# Side-chain substitutions in a minibinder against HxlR

The target was the HTH-type transcriptional activator HxlR from Bacteroidota.

Target sequence: MRLLWFIIEGFQRPSELQRKIPGASSRVLNVQLKELENHELVEKIIYPVVPPKVEYFLTEFGKSLIPVIGAIGQWGDEHDQRLRTLIEKNIQP

Starting binder sequence: SKKDIKEALKKLKRLLRKIGISEEIIEQMEKQLFEAFKKDSLLFIILDLALHYFEDEAKKNGDDSDEVVGRKMLFVAYVLLVYAKSQ

Backbone model:
């Protein structure tokens, strides 16, 4: 599911996220948002307005993961042959 | 969810086939990753994020090749497995 990716792209409200993932029920969406929150990748902000407004934001910890993903990808691309050899050696039953 | 894990792993398998990884290794990686993701959803979140990140990166660079994405995902998948085995 692309939930974390949409939050990285700046979609913050549950209704916006629901529109981006129309096949997911609101219950499934809320469970996955809770999972991301439990891992401290996103945070929920509840605005003191009537009716209450809820938005999800990428945390500083969550933001810090993005360049790590990029670096892992670059390292994997640069060391393709070595990695293939290591995987074949170490993924045996 | 288990459905989401299976969909992501199905995509990973297609990418790994494209770069020539043997079916035996692909099946072992899938099996081990599935068990790891059931135990620790953060590992699945990382794999799923990496899939979208590298697909978007390749598209922006004008390189829409599954081969480029596959090479990068091979290392991501391996790192997650090594971490999972160390727990």
């Amino acid at each position: 599911m692309r939930l974390l990716w949409f939050i990285i792209e700046g979609f913050q409200r549950p209704s916006e996220l629901q529109r981006k993932i129309p096949g997911a029920s609101s219950r499934v969406l809320n469970v996955q948002l809770k999972e991301l929150e439990n891992h401290e990748l996103v945070e929920k902000i509840i605005y003191p307005v009537v009716p209450p407004k809820v938005e999800y934001f990428l945390t500083e910890f969550g933001k810090s993961l993005i360049p790590v993903i990029g670096a892992i990808g670059q390292w994997g691309d640069e060391h393709d042959q070595r990695l293939r050899t290591l995987i074949e050696k170490n993924i045996q039953p | 969810s288990k459905k989401d894990i299976k969909e992501a792993l199905k995509k990973l398998k297609r990418l790994l086939r494209k770069i020539g990884i043997s079916e035996e290794i692909i099946e072992q990686m899938e099996k081990q990753l599935f068990e790891a993701f059931k135990k620790d959803s953060l590992l699945f979140i990382i794999l799923d994020l990496a899939l979208h990140y590298f697909e978007d990166e390749a598209k922006k660079n004008g390189d829409d090749s599954d081969e480029v994405v596959g090479r990068k995902m091979l290392f991501v998948a391996y790192v997650l497995l090594v971490y999972a085995k160390s727990q």

All structures and binding outcomes described here were predicted by computation, and none was measured.

## Binder helices 3 and 4

In trial 1, bearing the L42Y/H52A substitutions, the binder was predicted to bind less strongly than the starting design, which remained the current lead. On binder helix 3, Tyr42 kept the leucine's contact with target His39 and also reached Leu41 and Phe61. Ala52 still touched target Arg2 and Trp5 but could not make the histidine's hydrogen bond to Arg2, a loss that may have outweighed the added contact.

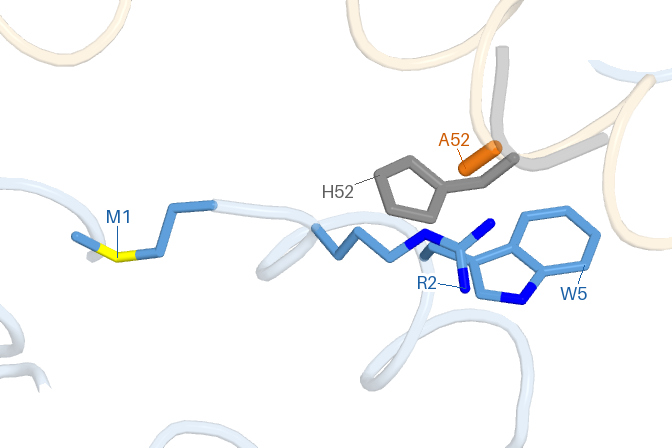
Binder substitution H52A near target Met1, Arg2 and Trp5, with the old side chain gray, the new one orange and the target's residues blue. These views use one predicted model apiece and draw its polar contacts as dashes; only those that persist from model to model count as bonds in the text.

In trial 2, variant R71N/L81W was classed as preserving predicted affinity, and the current lead stood. On binder helix 4, Asn71 traded the arginine's salt bridge to target Asp77 for a hydrogen bond to Arg84, while the bulkier Trp81 settled against target Ile91. Binder Lys72 formed its own salt bridge to Asp77, perhaps compensating.

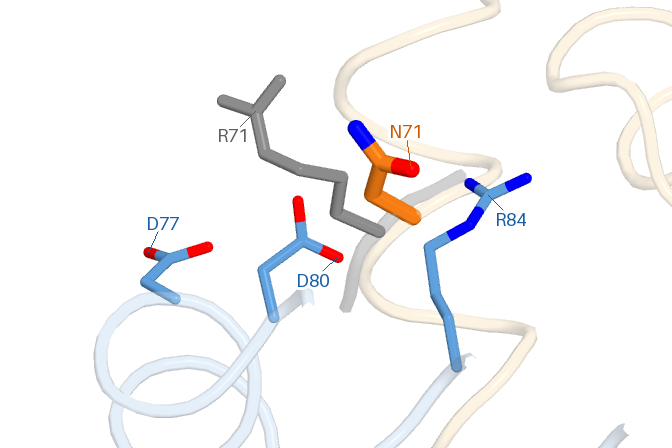
Binder substitution R71N near target Asp77, Asp80 and Arg84.

In trial 3, per the model, D4R/M29D/I46V/R71Q probably lowered affinity, and it was set aside. Binder position 4, on helix 1, lost its hydrogen bond to target Gln32, and position 29, on helix 2, lost its nonpolar contact with target Ile91. Binder Val46 only grazed target Ile69, and Gln71 offered target Asp77 a hydrogen bond in place of a salt bridge. Any of these changes could have contributed.

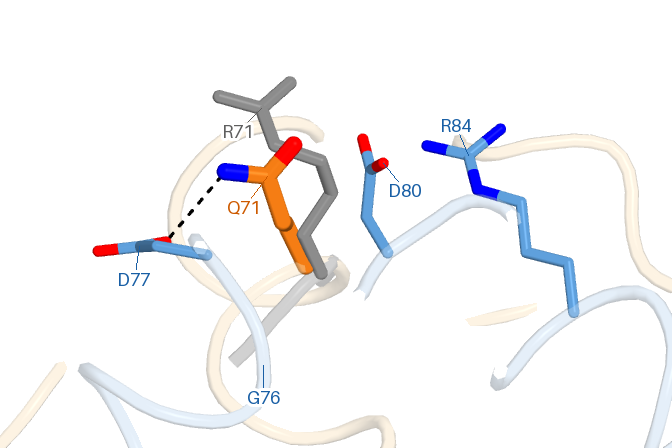
Binder substitution R71Q near target Gly76, Asp77, Asp80 and Arg84.

In trial 4, the predicted effect of D4L/L42N/L49F/Y53V on binding was strongly negative, and the variant was dropped. No reliable complex emerged, so its contacts were unknown. In the current lead, binder Leu49 lay against target Leu4, Trp5 and Leu65, and binder Tyr53 against target Trp5, Ile66, Ile69 and Gly70. Enlarging one while shortening the other may have spoiled the fit to this hydrophobic patch, although the changes at positions 4 and 42 could also have been responsible.

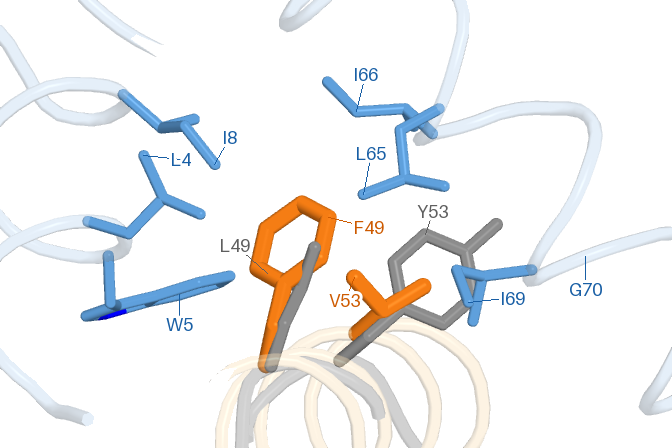
Binder substitutions L49F/Y53V near target Leu4, Trp5, Ile8, Leu65, Ile66, Ile69 and Gly70.

In trial 5, the set D4N/L42Q was predicted to underperform the current lead by a wide margin and was discarded. Again the binder could not be placed with confidence. Its Asn4 could in principle still hydrogen-bond to target Gln32, whereas Gln42 put a polar amide where leucine had covered target His39. Position 42 was thus the likelier cause, though neither substitution was tested alone.

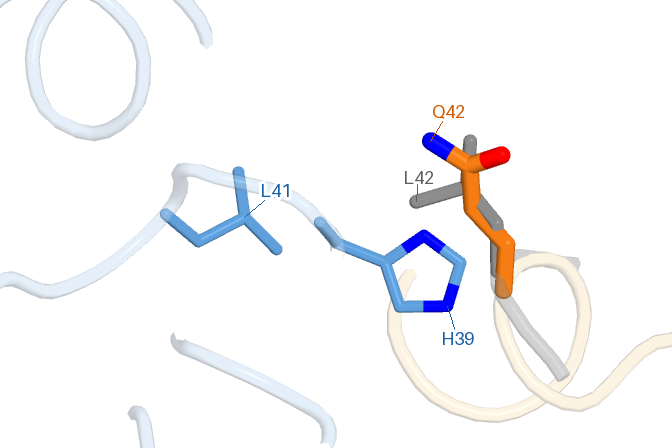
Binder substitution L42Q near target His39 and Leu41.

## The target's first helix and the region around His39

In trial 6, H52D/D56E left the design a stronger predicted binder, and it became the current lead. Binder Asp52 replaced the histidine's hydrogen bond to target Arg2 with a salt bridge. Binder Glu56, one methylene longer than aspartate, also paired with Arg2, although it remained near the like-charged target Glu9. Both stayed against target Trp5. Charge complementarity plausibly explained the gain, which belonged to the pair together.

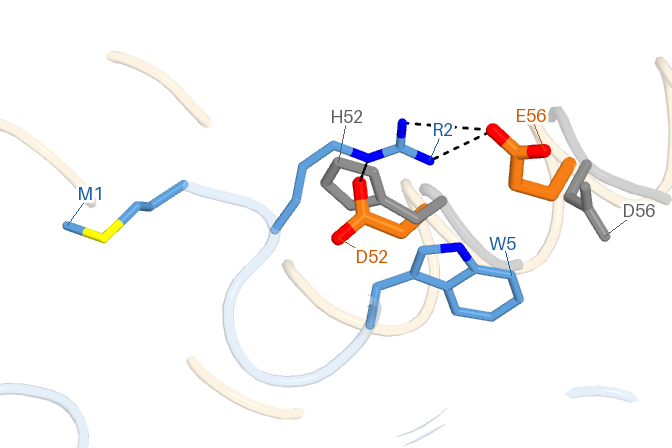
Binder substitutions H52D/D56E near target Met1, Arg2 and Trp5.

In trial 7, bearing L49M/F54L/E56Q/Y78W, the binder was expected to bind far less strongly, and none of these was kept. Without a dependable model of the complex, only the contacts put at risk could be identified. Binder Leu49 and Phe54 had both rested on target Ile69, Glu56 had supplied a charge for target Arg2, and the Tyr78 hydroxyl had hydrogen-bonded to target Asn90.

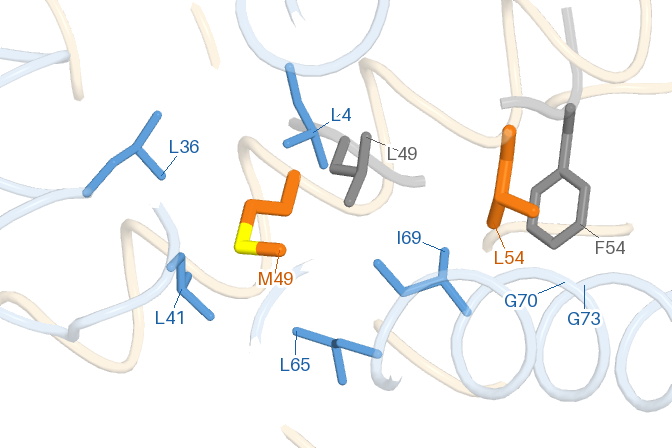
Binder substitutions L49M/F54L near target Leu4, Leu36, Leu41, Leu65, Ile69, Gly70 and Gly73.

In trial 8, variant S41L was classed as sharply lowering predicted affinity and was rejected. Binder Ser41, on helix 3, had hydrogen-bonded to target Glu35 and His39. Leucine touched the same residues but had no hydroxyl to offer them, and the distant salt bridge from binder Arg71 to target Asp77 also disappeared. This single substitution suggested that nonpolar bulk was a poor exchange for hydrogen bonding here.

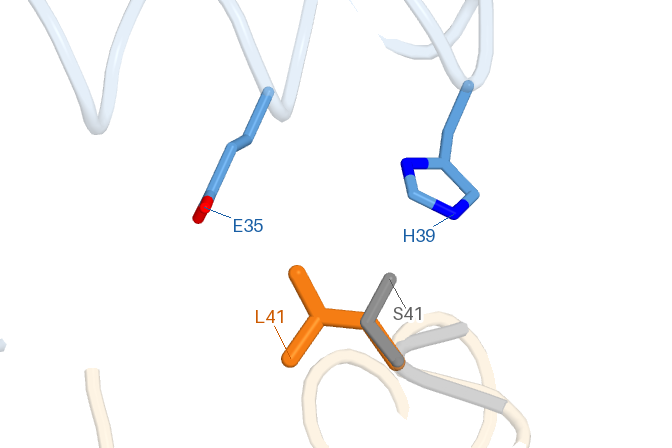
Binder substitution S41L near target Glu35 and His39.

## The two ends of the target chain

In trial 9, per the model, I19W/Q28F/S41A/E56G probably reduced affinity greatly, so the current lead stood. Binder Trp19 reached target Asp80, and Phe28 spread over target Ile91, Gln92 and Pro93. However, binder Ala41 lost the hydrogen bonds to target Glu35 and His39, and Gly56 lost the salt bridge to target Arg2. The added aromatic surface apparently could not make up for these losses.

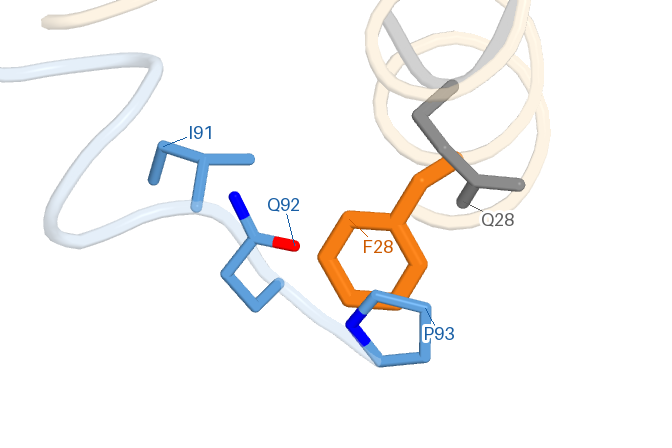
Binder substitution Q28F near target Ile91, Gln92 and Pro93.

In trial 10, the predicted effect of M29Y/L42F/L81F/K85N was roughly neutral, and it was not adopted. Binder Tyr29 met target Ile87 instead of Ile91, and Phe42 covered target Leu41 as well as His39. Binder positions 81 and 85, marginal before, now had no consistent contact, and binder Tyr78 lost its hydrogen bond to target Asn90. Small gains and losses may have cancelled.

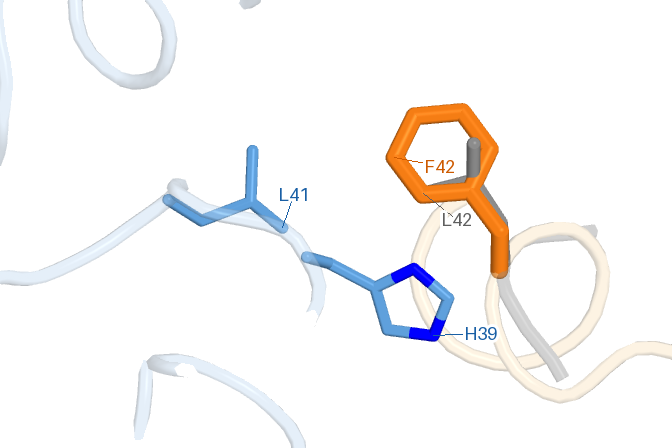
Binder substitution L42F near target His39 and Leu41.

In trial 11, the set I19A/L42R/D52E/L74Y was predicted to fall far below the current lead and was abandoned. No trustworthy bound arrangement was found. The binder had gained a charge at the previously nonpolar position 42, a longer acid facing target Arg2, a smaller side chain beside target Arg84 and a larger one beside target Ile87. Their effects could not be separated.

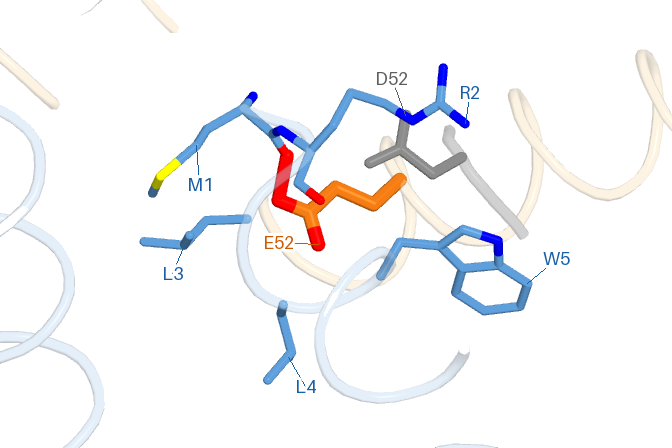
Binder substitution D52E near target Met1, Arg2, Leu3, Leu4 and Trp5.

In trial 12, D4A/A50V left the design a weaker predicted binder and was not retained. Binder Val50 sat more firmly against target Ile69 than alanine had, but Ala4 lost the hydrogen bond to target Gln32. Binder Ser41 also lost its bond to target His39. These polar losses may have exceeded the benefit of new bonds to the target backbone at Met1 and Arg2.

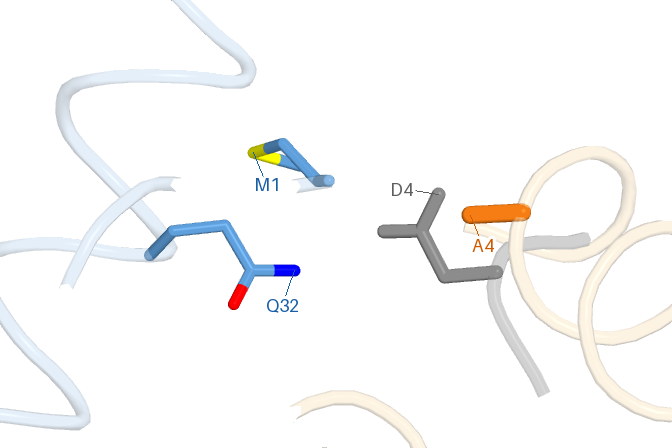
Binder substitution D4A near target Met1 and Gln32.

## The hydrophobic face of binder helix 3

In trial 13, bearing I45R/L81F, the binder was predicted to bind less strongly, leaving the current lead unchanged. Binder Arg45 gained a hydrogen bond to target Gln32 and a salt bridge to Glu35 but gave up the isoleucine's contacts with His39 and Leu41. Binder Phe81 rested on target Ile91, while Tyr78 lost its bond to target Asn90. The new polar contacts possibly failed to repay the cost of placing a charge beside nonpolar residues.

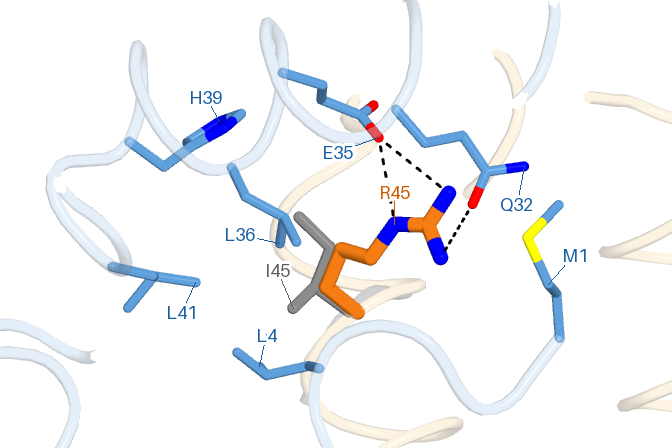
Binder substitution I45R near target Met1, Leu4, Gln32, Glu35, Leu36, His39 and Leu41.

In trial 14, variant I25M/L49Y was classed as greatly lowering predicted affinity and was discarded. Binder Met25 extended to target Ile87, and Tyr49 added target Trp5 to the leucine's partners, so these contacts alone did not explain the result. Nearby, binder Ile46 lost target Leu65 and binder Tyr53 lost target Trp5, suggesting that the new ring crowded its neighbours.

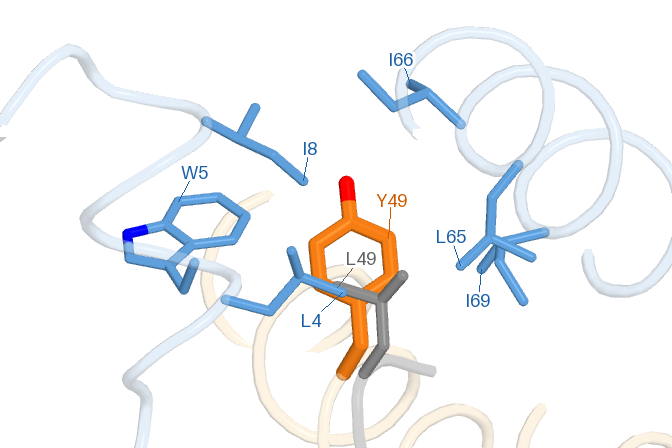
Binder substitution L49Y near target Leu4, Trp5, Ile8, Leu65, Ile66 and Ile69.

In trial 15, per the model, D4L/Y53Q/K72N/K85W probably lowered affinity, and it was not carried forward. Binder Leu4 exchanged the hydrogen bond to target Gln32 for nonpolar contact, Asn72 drew back from target Gly73 and Asp77, and Trp85 lay against target Asn90 and Ile91. Binder Gln53 bonded to the backbone of target Ile66 but brought an amide into hydrophobic surroundings, perhaps at a cost. Binder Leu49 also lost target Leu4 and Ile8.

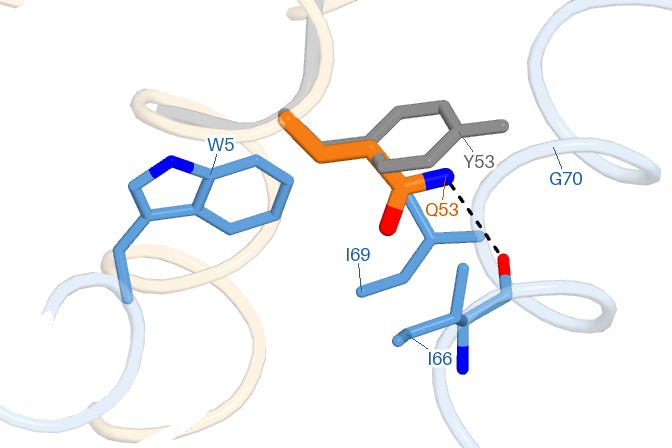
Binder substitution Y53Q near target Trp5, Ile66, Ile69 and Gly70.

In trial 16, the predicted effect of L42M was essentially neutral, so leucine was kept. Binder Met42 preserved the contact with target His39 and added Leu41, as phenylalanine had. The site appeared to accept different hydrophobic shapes without rewarding extra reach.

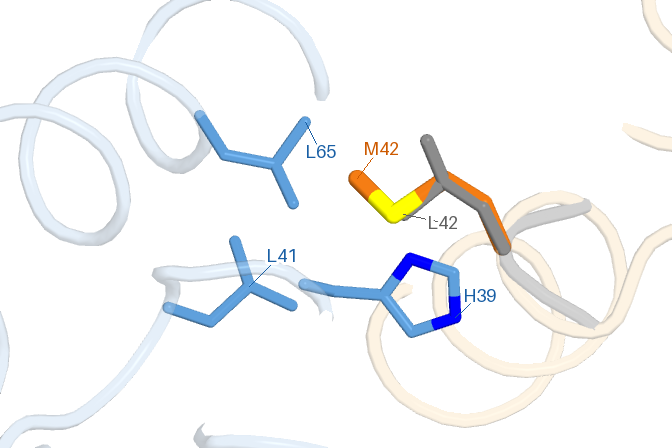
Binder substitution L42M near target His39, Leu41 and Leu65.

In trial 17, Y53L was predicted to outperform the current lead and replaced it. Binder Leu53 kept the contacts with target Trp5, Ile66 and Ile69 while releasing Gly70. Binder Ile46 gained target Ile69, and Leu49 lost target Leu65. The contacts gave no clear reason for the gain, but a less bulky, wholly nonpolar side chain may have fitted the patch better.

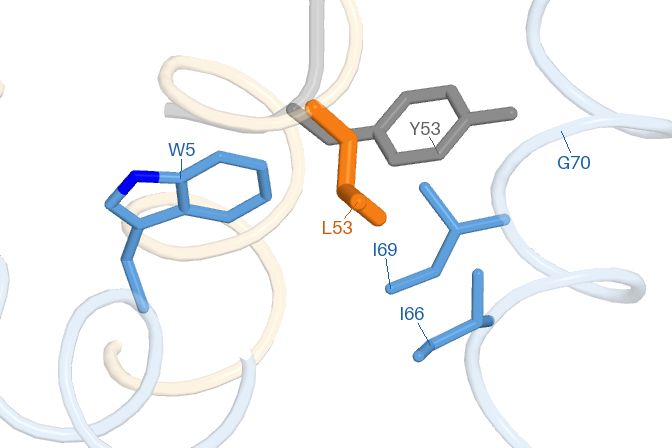
Binder substitution Y53L near target Trp5, Ile66, Ile69 and Gly70.

## The target's C-terminal helices and tail

In trial 18, D4E/I25V/L53M/F75Y left the design a stronger predicted binder, making it the current lead. Binder Glu4 kept the hydrogen bond to target Gln32 and lay more fully against it, while Val25 and Met53 retained their predecessors' partners. Binder Tyr75 left target Ile72 and Trp75 and hydrogen-bonded to Asp80 and the Gly76 backbone, although binder Arg71 lost its salt bridge to target Asp77. The new hydroxyl was a plausible contributor, but its effect was not isolated.

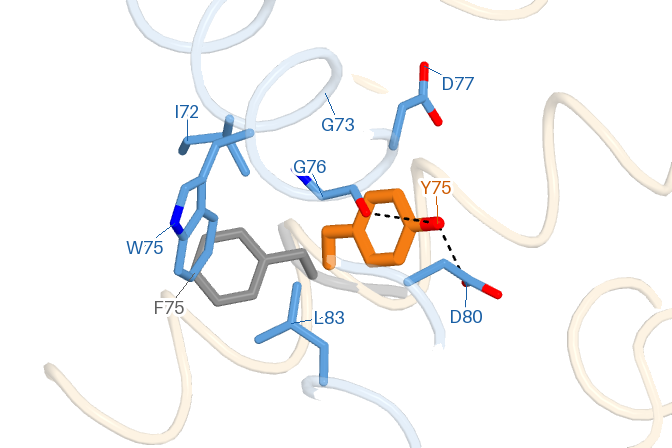
Binder substitution F75Y near target Ile72, Gly73, Trp75, Gly76, Asp77, Asp80 and Leu83.

In trial 19, bearing Q28I/K72Q, the binder was predicted to bind with about unchanged strength, and the current lead stood. Binder Ile28 added target Ile91 to its contacts with Gln92 and Pro93, whereas the uncharged Gln72 lost the salt bridge to target Asp77. The two changes may have offset each other.

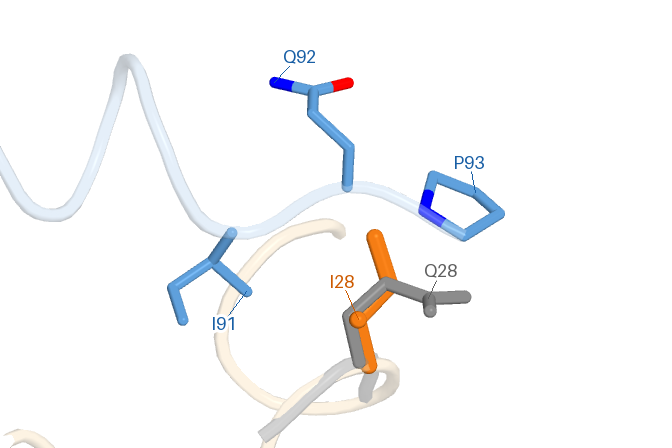
Binder substitution Q28I near target Ile91, Gln92 and Pro93.

## The assembled interface

The best design came from trial 18 and differed from the start by D4E/I25V/H52D/Y53M/D56E/F75Y. Its interface was modelled with confidence, and its predicted binding was far stronger than that of the starting design.

Final binder sequence: SKKEIKEALKKLKRLLRKIGISEEVIEQMEKQLFEAFKKDSLLFIILDLALDMFEEEAKKNGDDSDEVVGRKMLYVAYVLLVYAKSQ

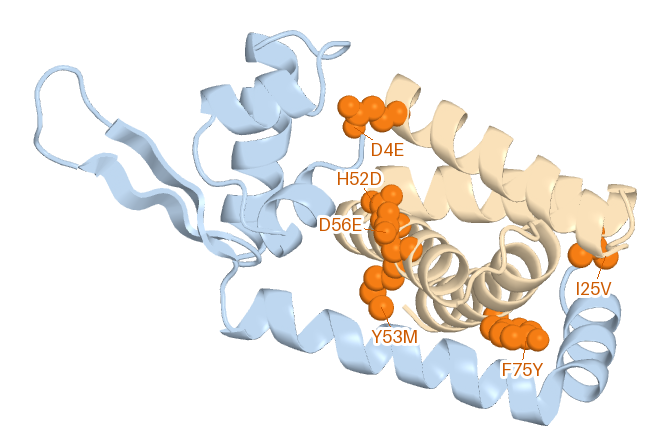
The final complex, with the target pale blue, the binder pale orange and the side chains that differ from the start shown as orange spheres.

The predictions favored a nonpolar face on binder helix 3, with Ile45, Ile46, Leu49, Met53 and Phe54 covering the target surface formed by Trp5, Ile8, Leu36, Leu65, Ile66 and Ile69. Leucine surpassed tyrosine at binder position 53, and methionine also served. Every variant replacing Leu49 fared far worse, though always with other substitutions present. Binder position 42 accepted leucine, methionine or phenylalanine beside target His39.

Around this core, the predictions favored matched polar groups on the binder: Asp52 and Glu56 for target Arg2, Ser41 for target Glu35 and His39, and an acid at position 4 for target Gln32. On binder helix 4, the best design used Tyr75 to hydrogen-bond to target Gly76 and Asp80, and Tyr78 to bond to target Asn90, while Leu74, Val25 and Met29 supplied nonpolar contact with target Ile87 or Ile91.

The clearest change to avoid was replacing binder Ser41 with leucine. On the weaker evidence of combined substitutions, the predictions also disfavored aromatic rings at binder position 49, strongly polar or charged residues at 42, 45 and 53, and loss of the negative charge facing target Arg2.